Designing a minibinder against GspH

The target is general secretion pathway protein GspH from Leptolyngbya sp. 'hensonii'.

Target sequence: MVSALSAFTPIAFACMPPMPQGQSVVGAMNRAQQAFYLEKNTFASSINELGMRPSGDSAFTYSIQKANKVVYNVGTARNPNQVSYIGAVFEVAATDLDKKAVKGETKTLAILCRGNSPGAIRSLPSYKDGSAVCGVGTQQVYRNR

Starting binder: MSKYDVKIEKDKKGNPVVVIYDKDGNIVDRFVIISKKFKAVEQIGDSLIVIEVEKDENGKIKFKAYPIER

This is the structural model for those sequences.
């Protein structure tokens, strides 16, 4: 279901949200896609399929773009002074990551990227030779960074 | 590999929570696994970390995490 949104329930008693809402939601979308892939052997095409529903007071518009062996999870800031976020989950050969892996086995690899400047993100993360790379004008981010 | 340490915790509902620490002890990533099974590779900078989590019917958590050398 919507695992990442549940993680913020205890915060209701504190005045300290742990990270930006867009980063948190897009990260949760990435992880939900990995769980979805493990169960369905494909990526979800919509937020509803992931079982996620951002609140009506969200500062971001969320969307999913599905392509060959990859899904992009996008959080575009509604406020032009805020940066946007994009995640990607790649279907990859396990042997791309570990030469000792079983030939023919697939795994998923996720990356979370933040725009270097406010506004919509214009470039997509890519996958090359065992590594995911954030697109031009974005940089990788992590929780609590 | 030695740059990161991965631990498993439980939330109050018994769900596995993956926590990734850097070498200084700071949390780099933290997330809850709600599904019965989770298998993924996390990329953190230049490091790849395999994370495998499975929860059985009794709530016992089977957890494996290890870096991939490259």

All structures here are computed, and every verdict on binding comes from a predicted interface score rather than a measurement.

Problem: How does the starting binder fare with glutamate 42 to valine and glutamine 43 to isoleucine, both in its fourth strand?

Solution: The mutant is expected to reduce affinity sharply and has no reliable docking. Glu42 only grazes the target, but Gln43 lies against target Ser131 and Ala132 and hydrogen-bonds to the latter's backbone, which an isoleucine side chain cannot do. The starting binder remains the current lead.

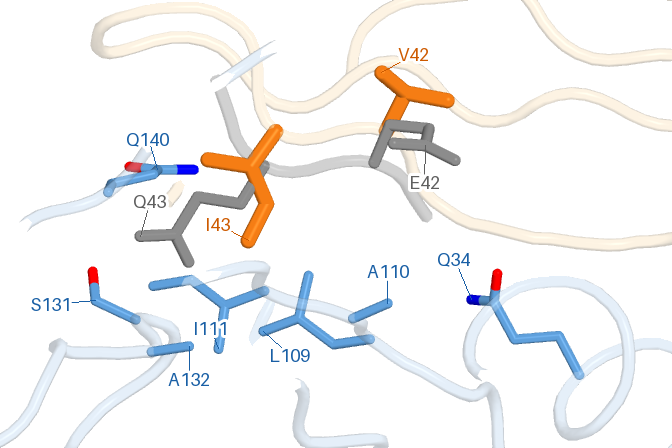
Glutamate 42 to valine and glutamine 43 to isoleucine, overlaid on the starting pose near target Leu109, Ser131 and Ala132, with old side chains gray, new ones orange and target residues blue. Each close-up shows one of several predicted models, with close polar atoms joined by dashes; the text counts only contacts that most of the models share.

Problem: What follows from valine 28 to threonine, valine 32 to histidine and arginine 70 to tryptophan?

Solution: The complex is predicted to be greatly destabilized, leaving its geometry uncertain. In the lead's third strand, Val28 pairs backbones with target Arg143, while Val32 has no lasting contact. Terminal Arg70 hydrogen-bonds to target Gly130 and Ser131, which rigid tryptophan may be unable to reach.

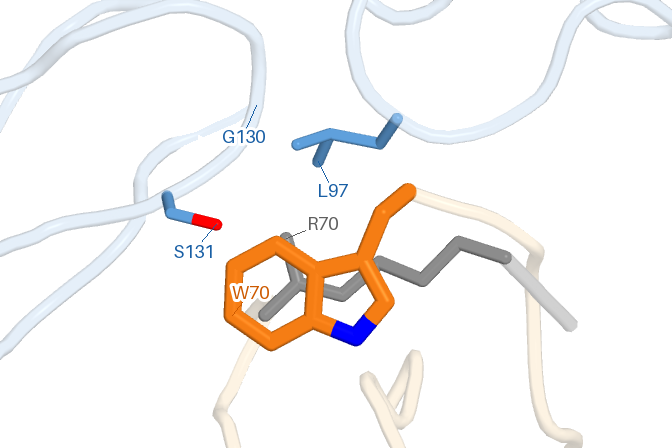
Arginine 70 to tryptophan, overlaid on the lead near target Gly130 and Ser131.

Problem: What about phenylalanine 38 to tyrosine with leucine 48 to asparagine?

Solution: This mutant is superior by the score and becomes the current lead. The fourth-strand ring at 38 moves from target Gln34 to Ala35. In the fifth strand, Asn48 merely brushes target Leu97, against which leucine sits snugly. Binder Tyr4 gains a hydrogen bond to target Tyr142, though other contacts disappear, including Val28's backbone pairing. These exchanges do not clearly explain the gain.

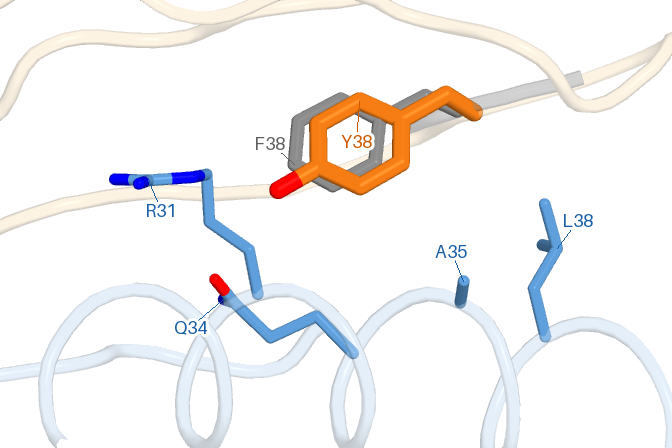
Phenylalanine 38 to tyrosine beside target Gln34 and Ala35.

Problem: How does the new lead respond to glutamate 42 to histidine, glycine 45 to aspartate and valine 50 to phenylalanine?

Solution: Predicted affinity falls steeply, and no dependable pose emerges, so the lead stays. Glu42 and Val50 have little or no target contact. Gly45 sits in a loop, its backbone hydrogen-bonded to target Gln140, and adding a side chain might strain that turn.

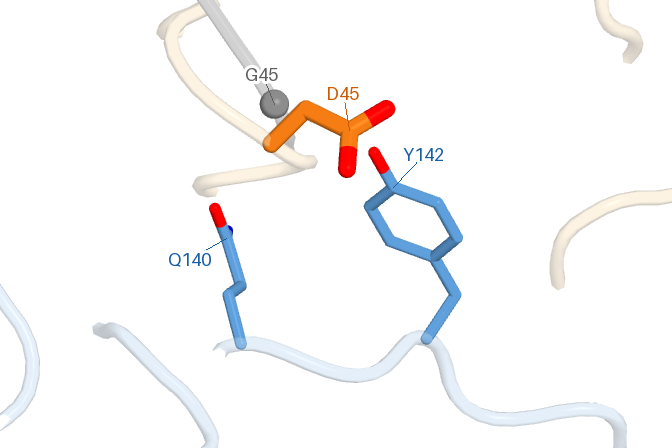
Glycine 45 to aspartate, overlaid on the lead near target Gln140 and Tyr142.

Problem: And glutamate 42 to histidine with valine 50 to phenylalanine, keeping the glycine?

Solution: It is far inferior by the score, so these changes suffice for a large loss. His42 rests on target Arg31, and Phe50 grazes target Lys107. Despite new contacts elsewhere, binder Glu52 loses its salt bridge to that lysine and Tyr4 its hydrogen bond. The bulky phenylalanine may disturb the neighboring charge pair.

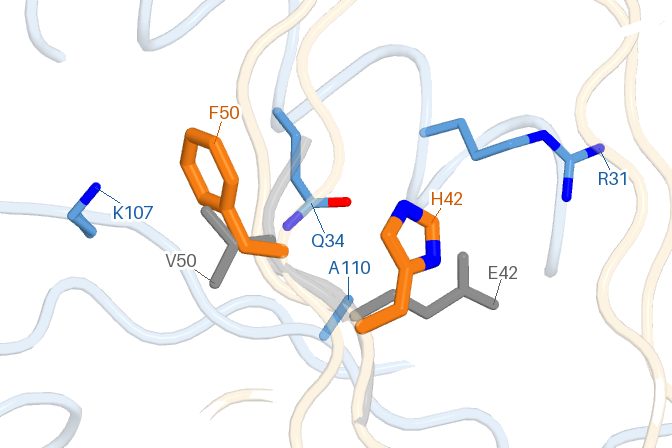
Glutamate 42 to histidine and valine 50 to phenylalanine near target Arg31 and Lys107.

Problem: What happens with glutamine 43 to leucine and glycine 45 to aspartate?

Solution: A severe drop in affinity is expected, with no trustworthy placement. The lead's Gln43 pairs backbones with target Ala110 and also hydrogen-bonds to target Ala132 and Gln140. Leucine keeps roughly the size but removes the amide, while aspartate restricts the adjoining loop. Either could be responsible.

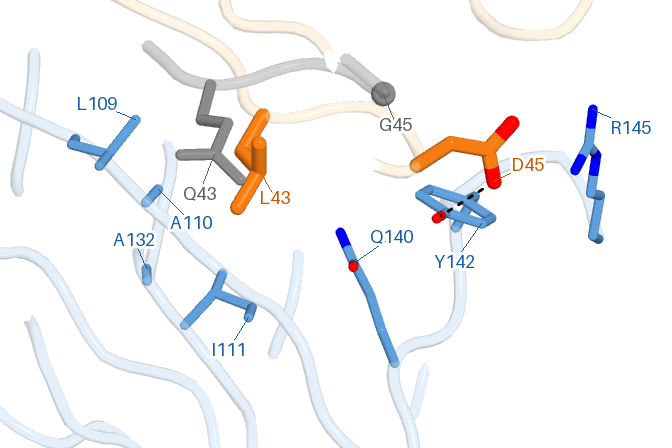
Glutamine 43 to leucine and glycine 45 to aspartate near target Ala110, Ala132 and Gln140.

Problem: How do isoleucine 27 to methionine and glutamine 43 to histidine compare with the lead?

Solution: They are predicted to destabilize the complex badly, and the docking is unresolved. Loop residue Ile27 has no regular target partner, which points toward position 43. Histidine is polar, but its ring may not reproduce glutamine's reach to the backbone of target Ala132.

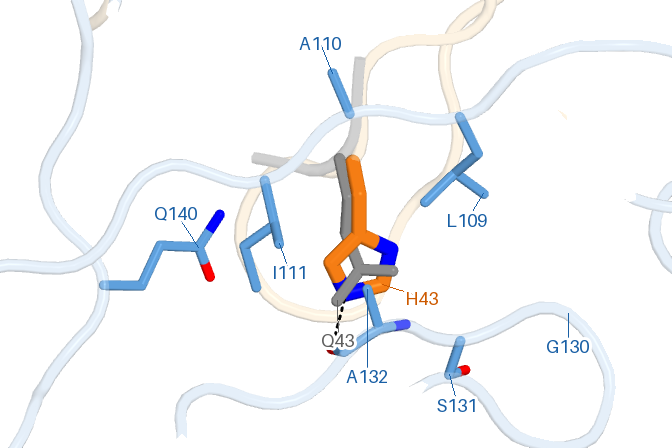
Glutamine 43 to histidine near target Ala110, Ala132 and Gln140.

Problem: What if glutamine 43 to leucine and glycine 45 to aspartate are joined by valine 50 to phenylalanine?

Solution: The mutant scores far below the lead and again lacks a credible pose. A larger hydrophobic group at 50, where valine is clear of the target, apparently cannot compensate for altering the segment that bonds to target Ala132 and Gln140.

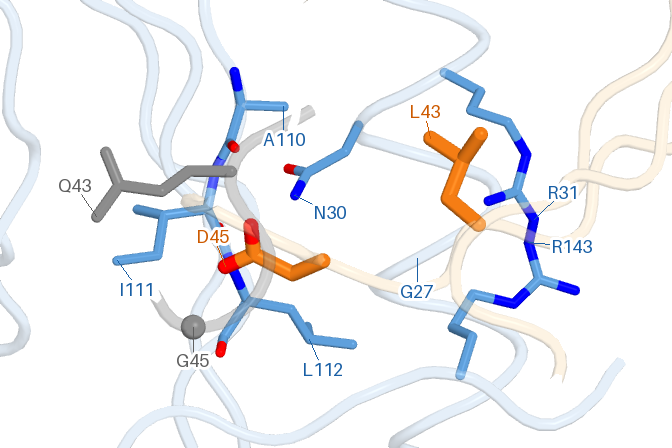
Glutamine 43 to leucine and glycine 45 to aspartate, overlaid on the lead, with target Arg31, Ala110 and Ile111.

Problem: What comes of glutamine 43 to isoleucine with isoleucine 68 to valine?

Solution: Affinity is expected to be much reduced, and the binder finds no settled position. Ile68, in the sixth strand, only skims target Leu97, so shortening it seems the lesser change. Losing the hydrogen-bonding amide at 43 is the likelier cause.

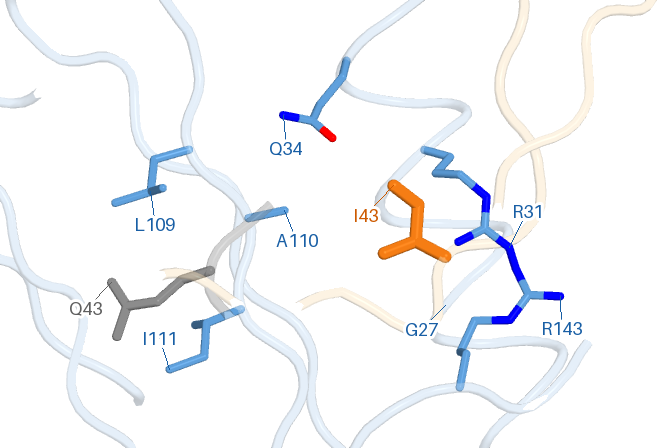
Glutamine 43 to isoleucine, overlaid on the lead, with target Leu109, Ala110 and Ile111.

Problem: How does the binder fare with phenylalanine 31 to proline and glutamate 52 to isoleucine?

Solution: The prediction is a far less stable complex of uncertain structure. Phe31 lies against target Arg31, and proline removes both its ring and a backbone hydrogen-bond donor from the third strand. Uncharged isoleucine cannot keep the fifth strand's salt bridge to target Lys107.

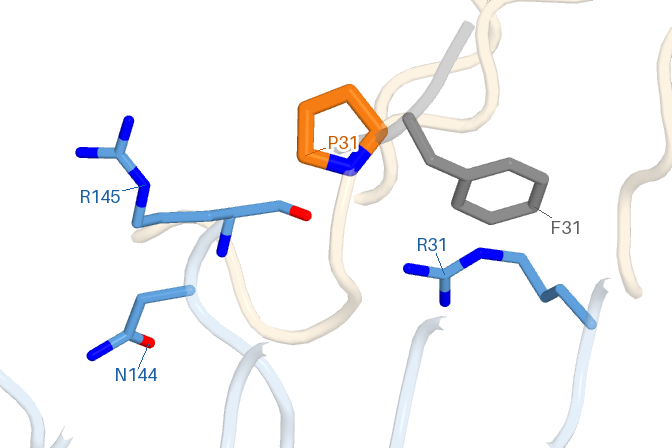
Phenylalanine 31 to proline, overlaid on the lead near target Arg31.

Problem: What about lysine 39 to valine, isoleucine 44 to valine and asparagine 48 to proline?

Solution: The combination is greatly inferior by the score, with no convincing docking. Lys39 and Ile44, in the fourth strand, touch target Leu38 and Tyr142 respectively, and valines offer less reach. Asn48 has only glancing contacts, but proline there could distort the binder's sheet.

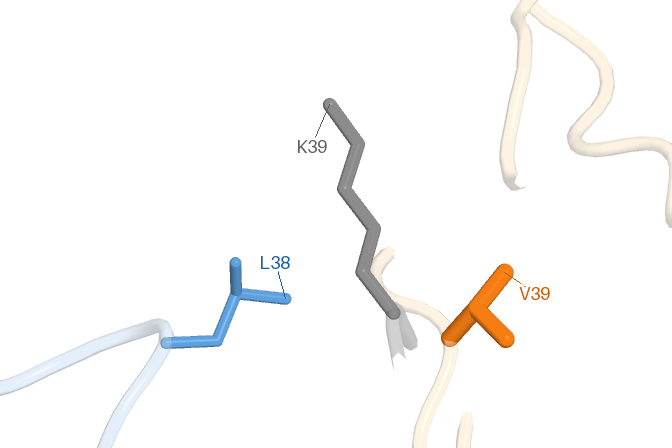
Lysine 39 to valine, overlaid on the lead near target Leu38.

Problem: What is the effect of aspartate 29 to serine, glutamate 42 to isoleucine and isoleucine 68 to leucine?

Solution: Modelled affinity drops heavily, and the pose is unreliable. Third-strand Asp29 forms a salt bridge with target Arg31, while the other residues hardly meet the target. Removing both acids may leave that arginine without a charged partner.

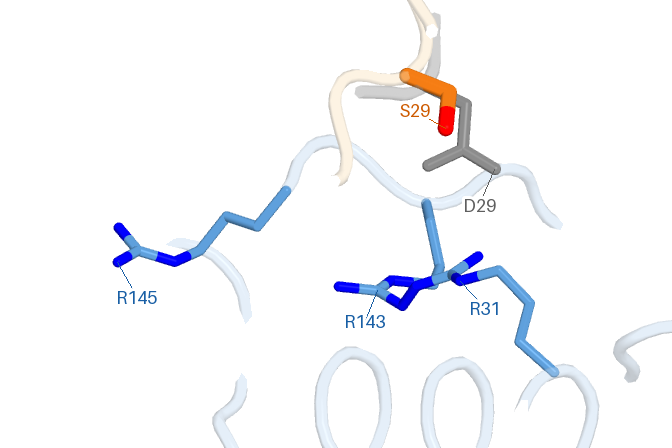
Aspartate 29 to serine, overlaid on the lead near target Arg31.

Problem: How do aspartate 29 to glutamine, valine 41 to glutamine and asparagine 48 to alanine perform?

Solution: They are predicted to destabilize the complex strongly, leaving no clear binding mode. Val41 nestles against target Leu97 and Leu109 and pairs backbones with target Thr108 and Ala110. Polar glutamine probably suits that greasy patch poorly. The acid at 29 also goes, as does the lightly engaged amide at 48.

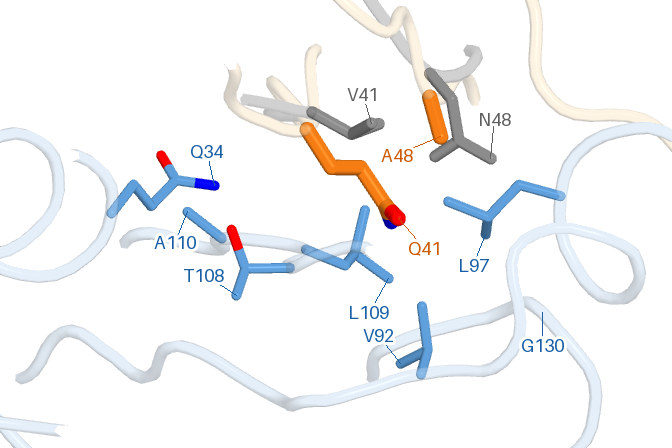
Valine 41 to glutamine and asparagine 48 to alanine, overlaid on the lead near target Leu97 and Leu109.

Problem: What follows from alanine 40 to leucine with arginine 70 to tyrosine?

Solution: Much weaker binding is expected, without a dependable pose. Fourth-strand Ala40 sits against Gln34 in a target helix, where leucine may not fit. Arg70 now only brushes target Gly130 and Ser131, making crowding at 40 the more plausible explanation.

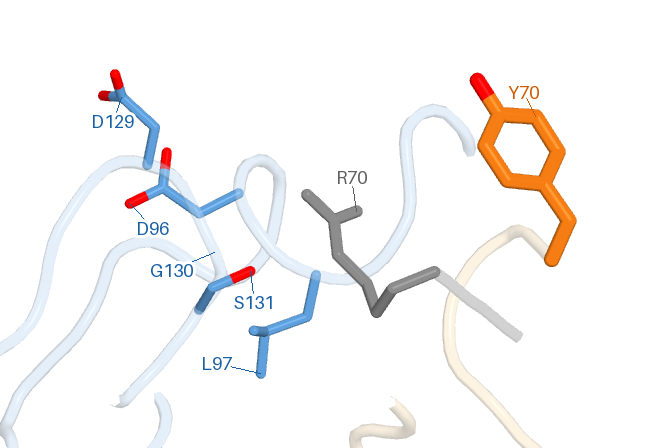
Arginine 70 to tyrosine, overlaid on the lead near target Gly130 and Ser131.

Problem: What about isoleucine 44 to leucine, asparagine 48 to leucine and valine 50 to leucine?

Solution: The mutant is inferior by the score, though less drastically than the preceding ones. Leu44 keeps the contact with target Tyr142, Leu48 regains packing against target Leu97, and Leu50 grazes target Lys107. Binder Tyr38 even adds a hydrogen bond to target Gln34. The contacts do not account for the decline.

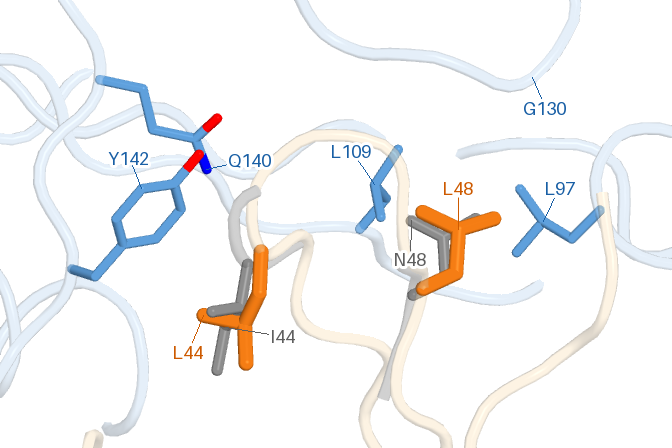
Isoleucine 44 to leucine and asparagine 48 to leucine near target Tyr142 and Leu97.

Problem: How does glutamine 43 to leucine fare alongside glycine 45 to lysine?

Solution: This pair is expected to reduce affinity drastically, with the docking undetermined. Positive and negative charges at 45 fare alike beside Leu43, suggesting that the trouble is the missing amide near target Ala132, the missing glycine, or both.

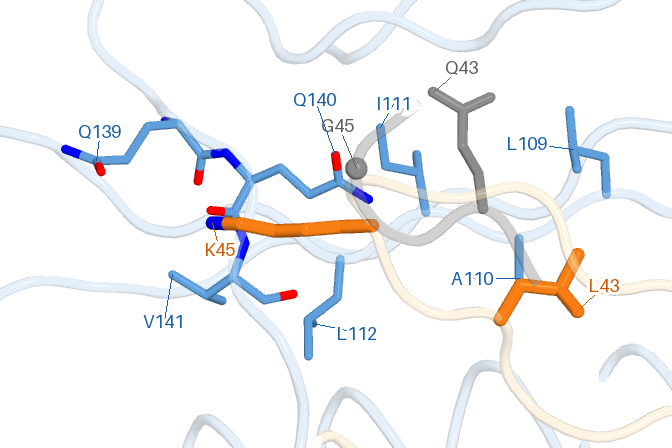
Glutamine 43 to leucine and glycine 45 to lysine, overlaid on the lead, with target Ala110 and Gln140.

Problem: What happens with tyrosine 4 to phenylalanine, arginine 30 to glutamine and alanine 40 to glutamate?

Solution: Predicted stability falls a long way, and no pose is trustworthy. Loop residue Tyr4 hydrogen-bonds to target Tyr142, and phenylalanine lacks its hydroxyl. Arg30 has no consistent contact in this lead. Glutamate at 40, like leucine, may crowd target Gln34.

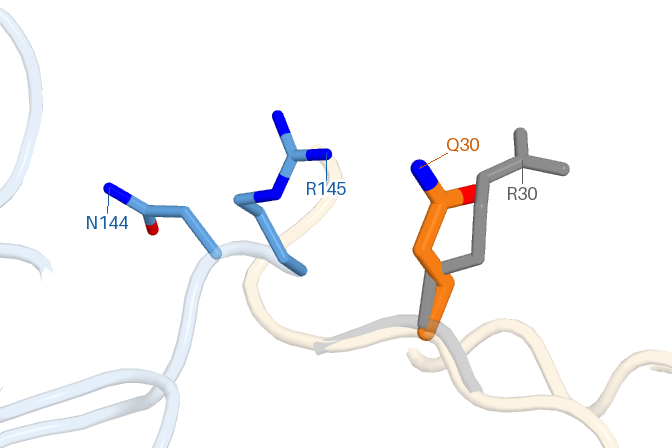
Arginine 30 to glutamine, overlaid on the lead near target Asn144 and Arg145.

Problem: What comes of tyrosine 38 to arginine with glutamate 52 to lysine?

Solution: By the score it is much inferior, and its placement is uncertain. Arginine puts a charge where the ring meets nonpolar target Ala35. Lysine at 52 could turn the attraction to target Lys107 into repulsion.

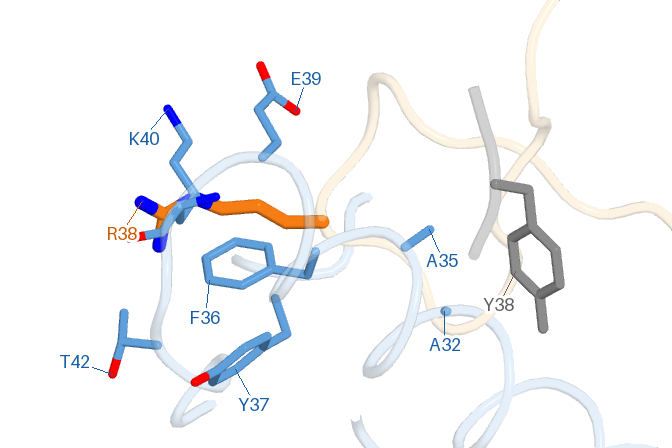
Tyrosine 38 to arginine, overlaid on the lead near target Ala35.

Problem: How do arginine 30 to tyrosine, tyrosine 38 to leucine and isoleucine 44 to tyrosine perform?

Solution: They are expected to enhance affinity greatly, and the mutant becomes the current lead. Unlike the unengaged arginine, third-strand Tyr30 settles against target Phe13, Met16 and Met19 and hydrogen-bonds to the backbone of target Pro17. Leu38 covers target Gln34 as well as Ala35, and Tyr44 stays on target Tyr142.

The pose shifts, and binder Glu42 takes over the salt bridge to target Arg31 from Asp29, while Gly45 loses its bond to target Gln140. Tyr30's new hydrophobic contacts are an attractive explanation, but no mutant separates the changes.

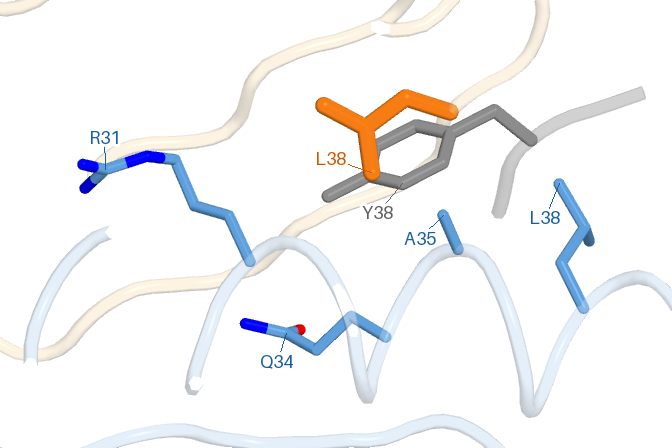
Tyrosine 38 to leucine beside target Gln34 and Ala35.

This last mutant is the best design overall, far superior to the start by the score and with a confidently predicted interface. It carries Tyr30, Leu38 and Tyr44, plus the earlier Asn48.

Final binder: MSKYDVKIEKDKKGNPVVVIYDKDGNIVDYFVIISKKLKAVEQYGDSNIVIEVEKDENGKIKFKAYPIER

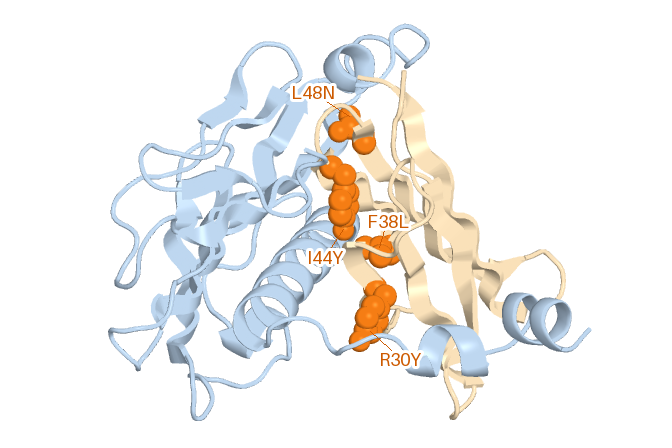
The final complex, with the target pale blue, the binder pale orange and side chains that differ from the start as orange spheres.

The predictions favor a binder whose fourth strand pairs with the target's backbone at Ala110. That strand does best with hydrophobic Val41 against target Leu97 and Leu109, polar Gln43 bonding to target Ala132, and small Ala40 beside target Gln34. Around it, the favored design places nonpolar Leu38 on the target helix, acidic Glu42 at target Arg31 and aromatic Tyr44 on target Tyr142. Binder Tyr30, helped by Val17, Val19 and Ile27, covers the hydrophobic patch around target Phe13 and Met16.

The predictions disfavor replacing binder Gln43 or Gly45, enlarging positions 40 or 50, making position 41 polar, removing the acids at 42 or 52, and putting proline in the strands. Each warning comes from combined changes, so none is established for a single residue.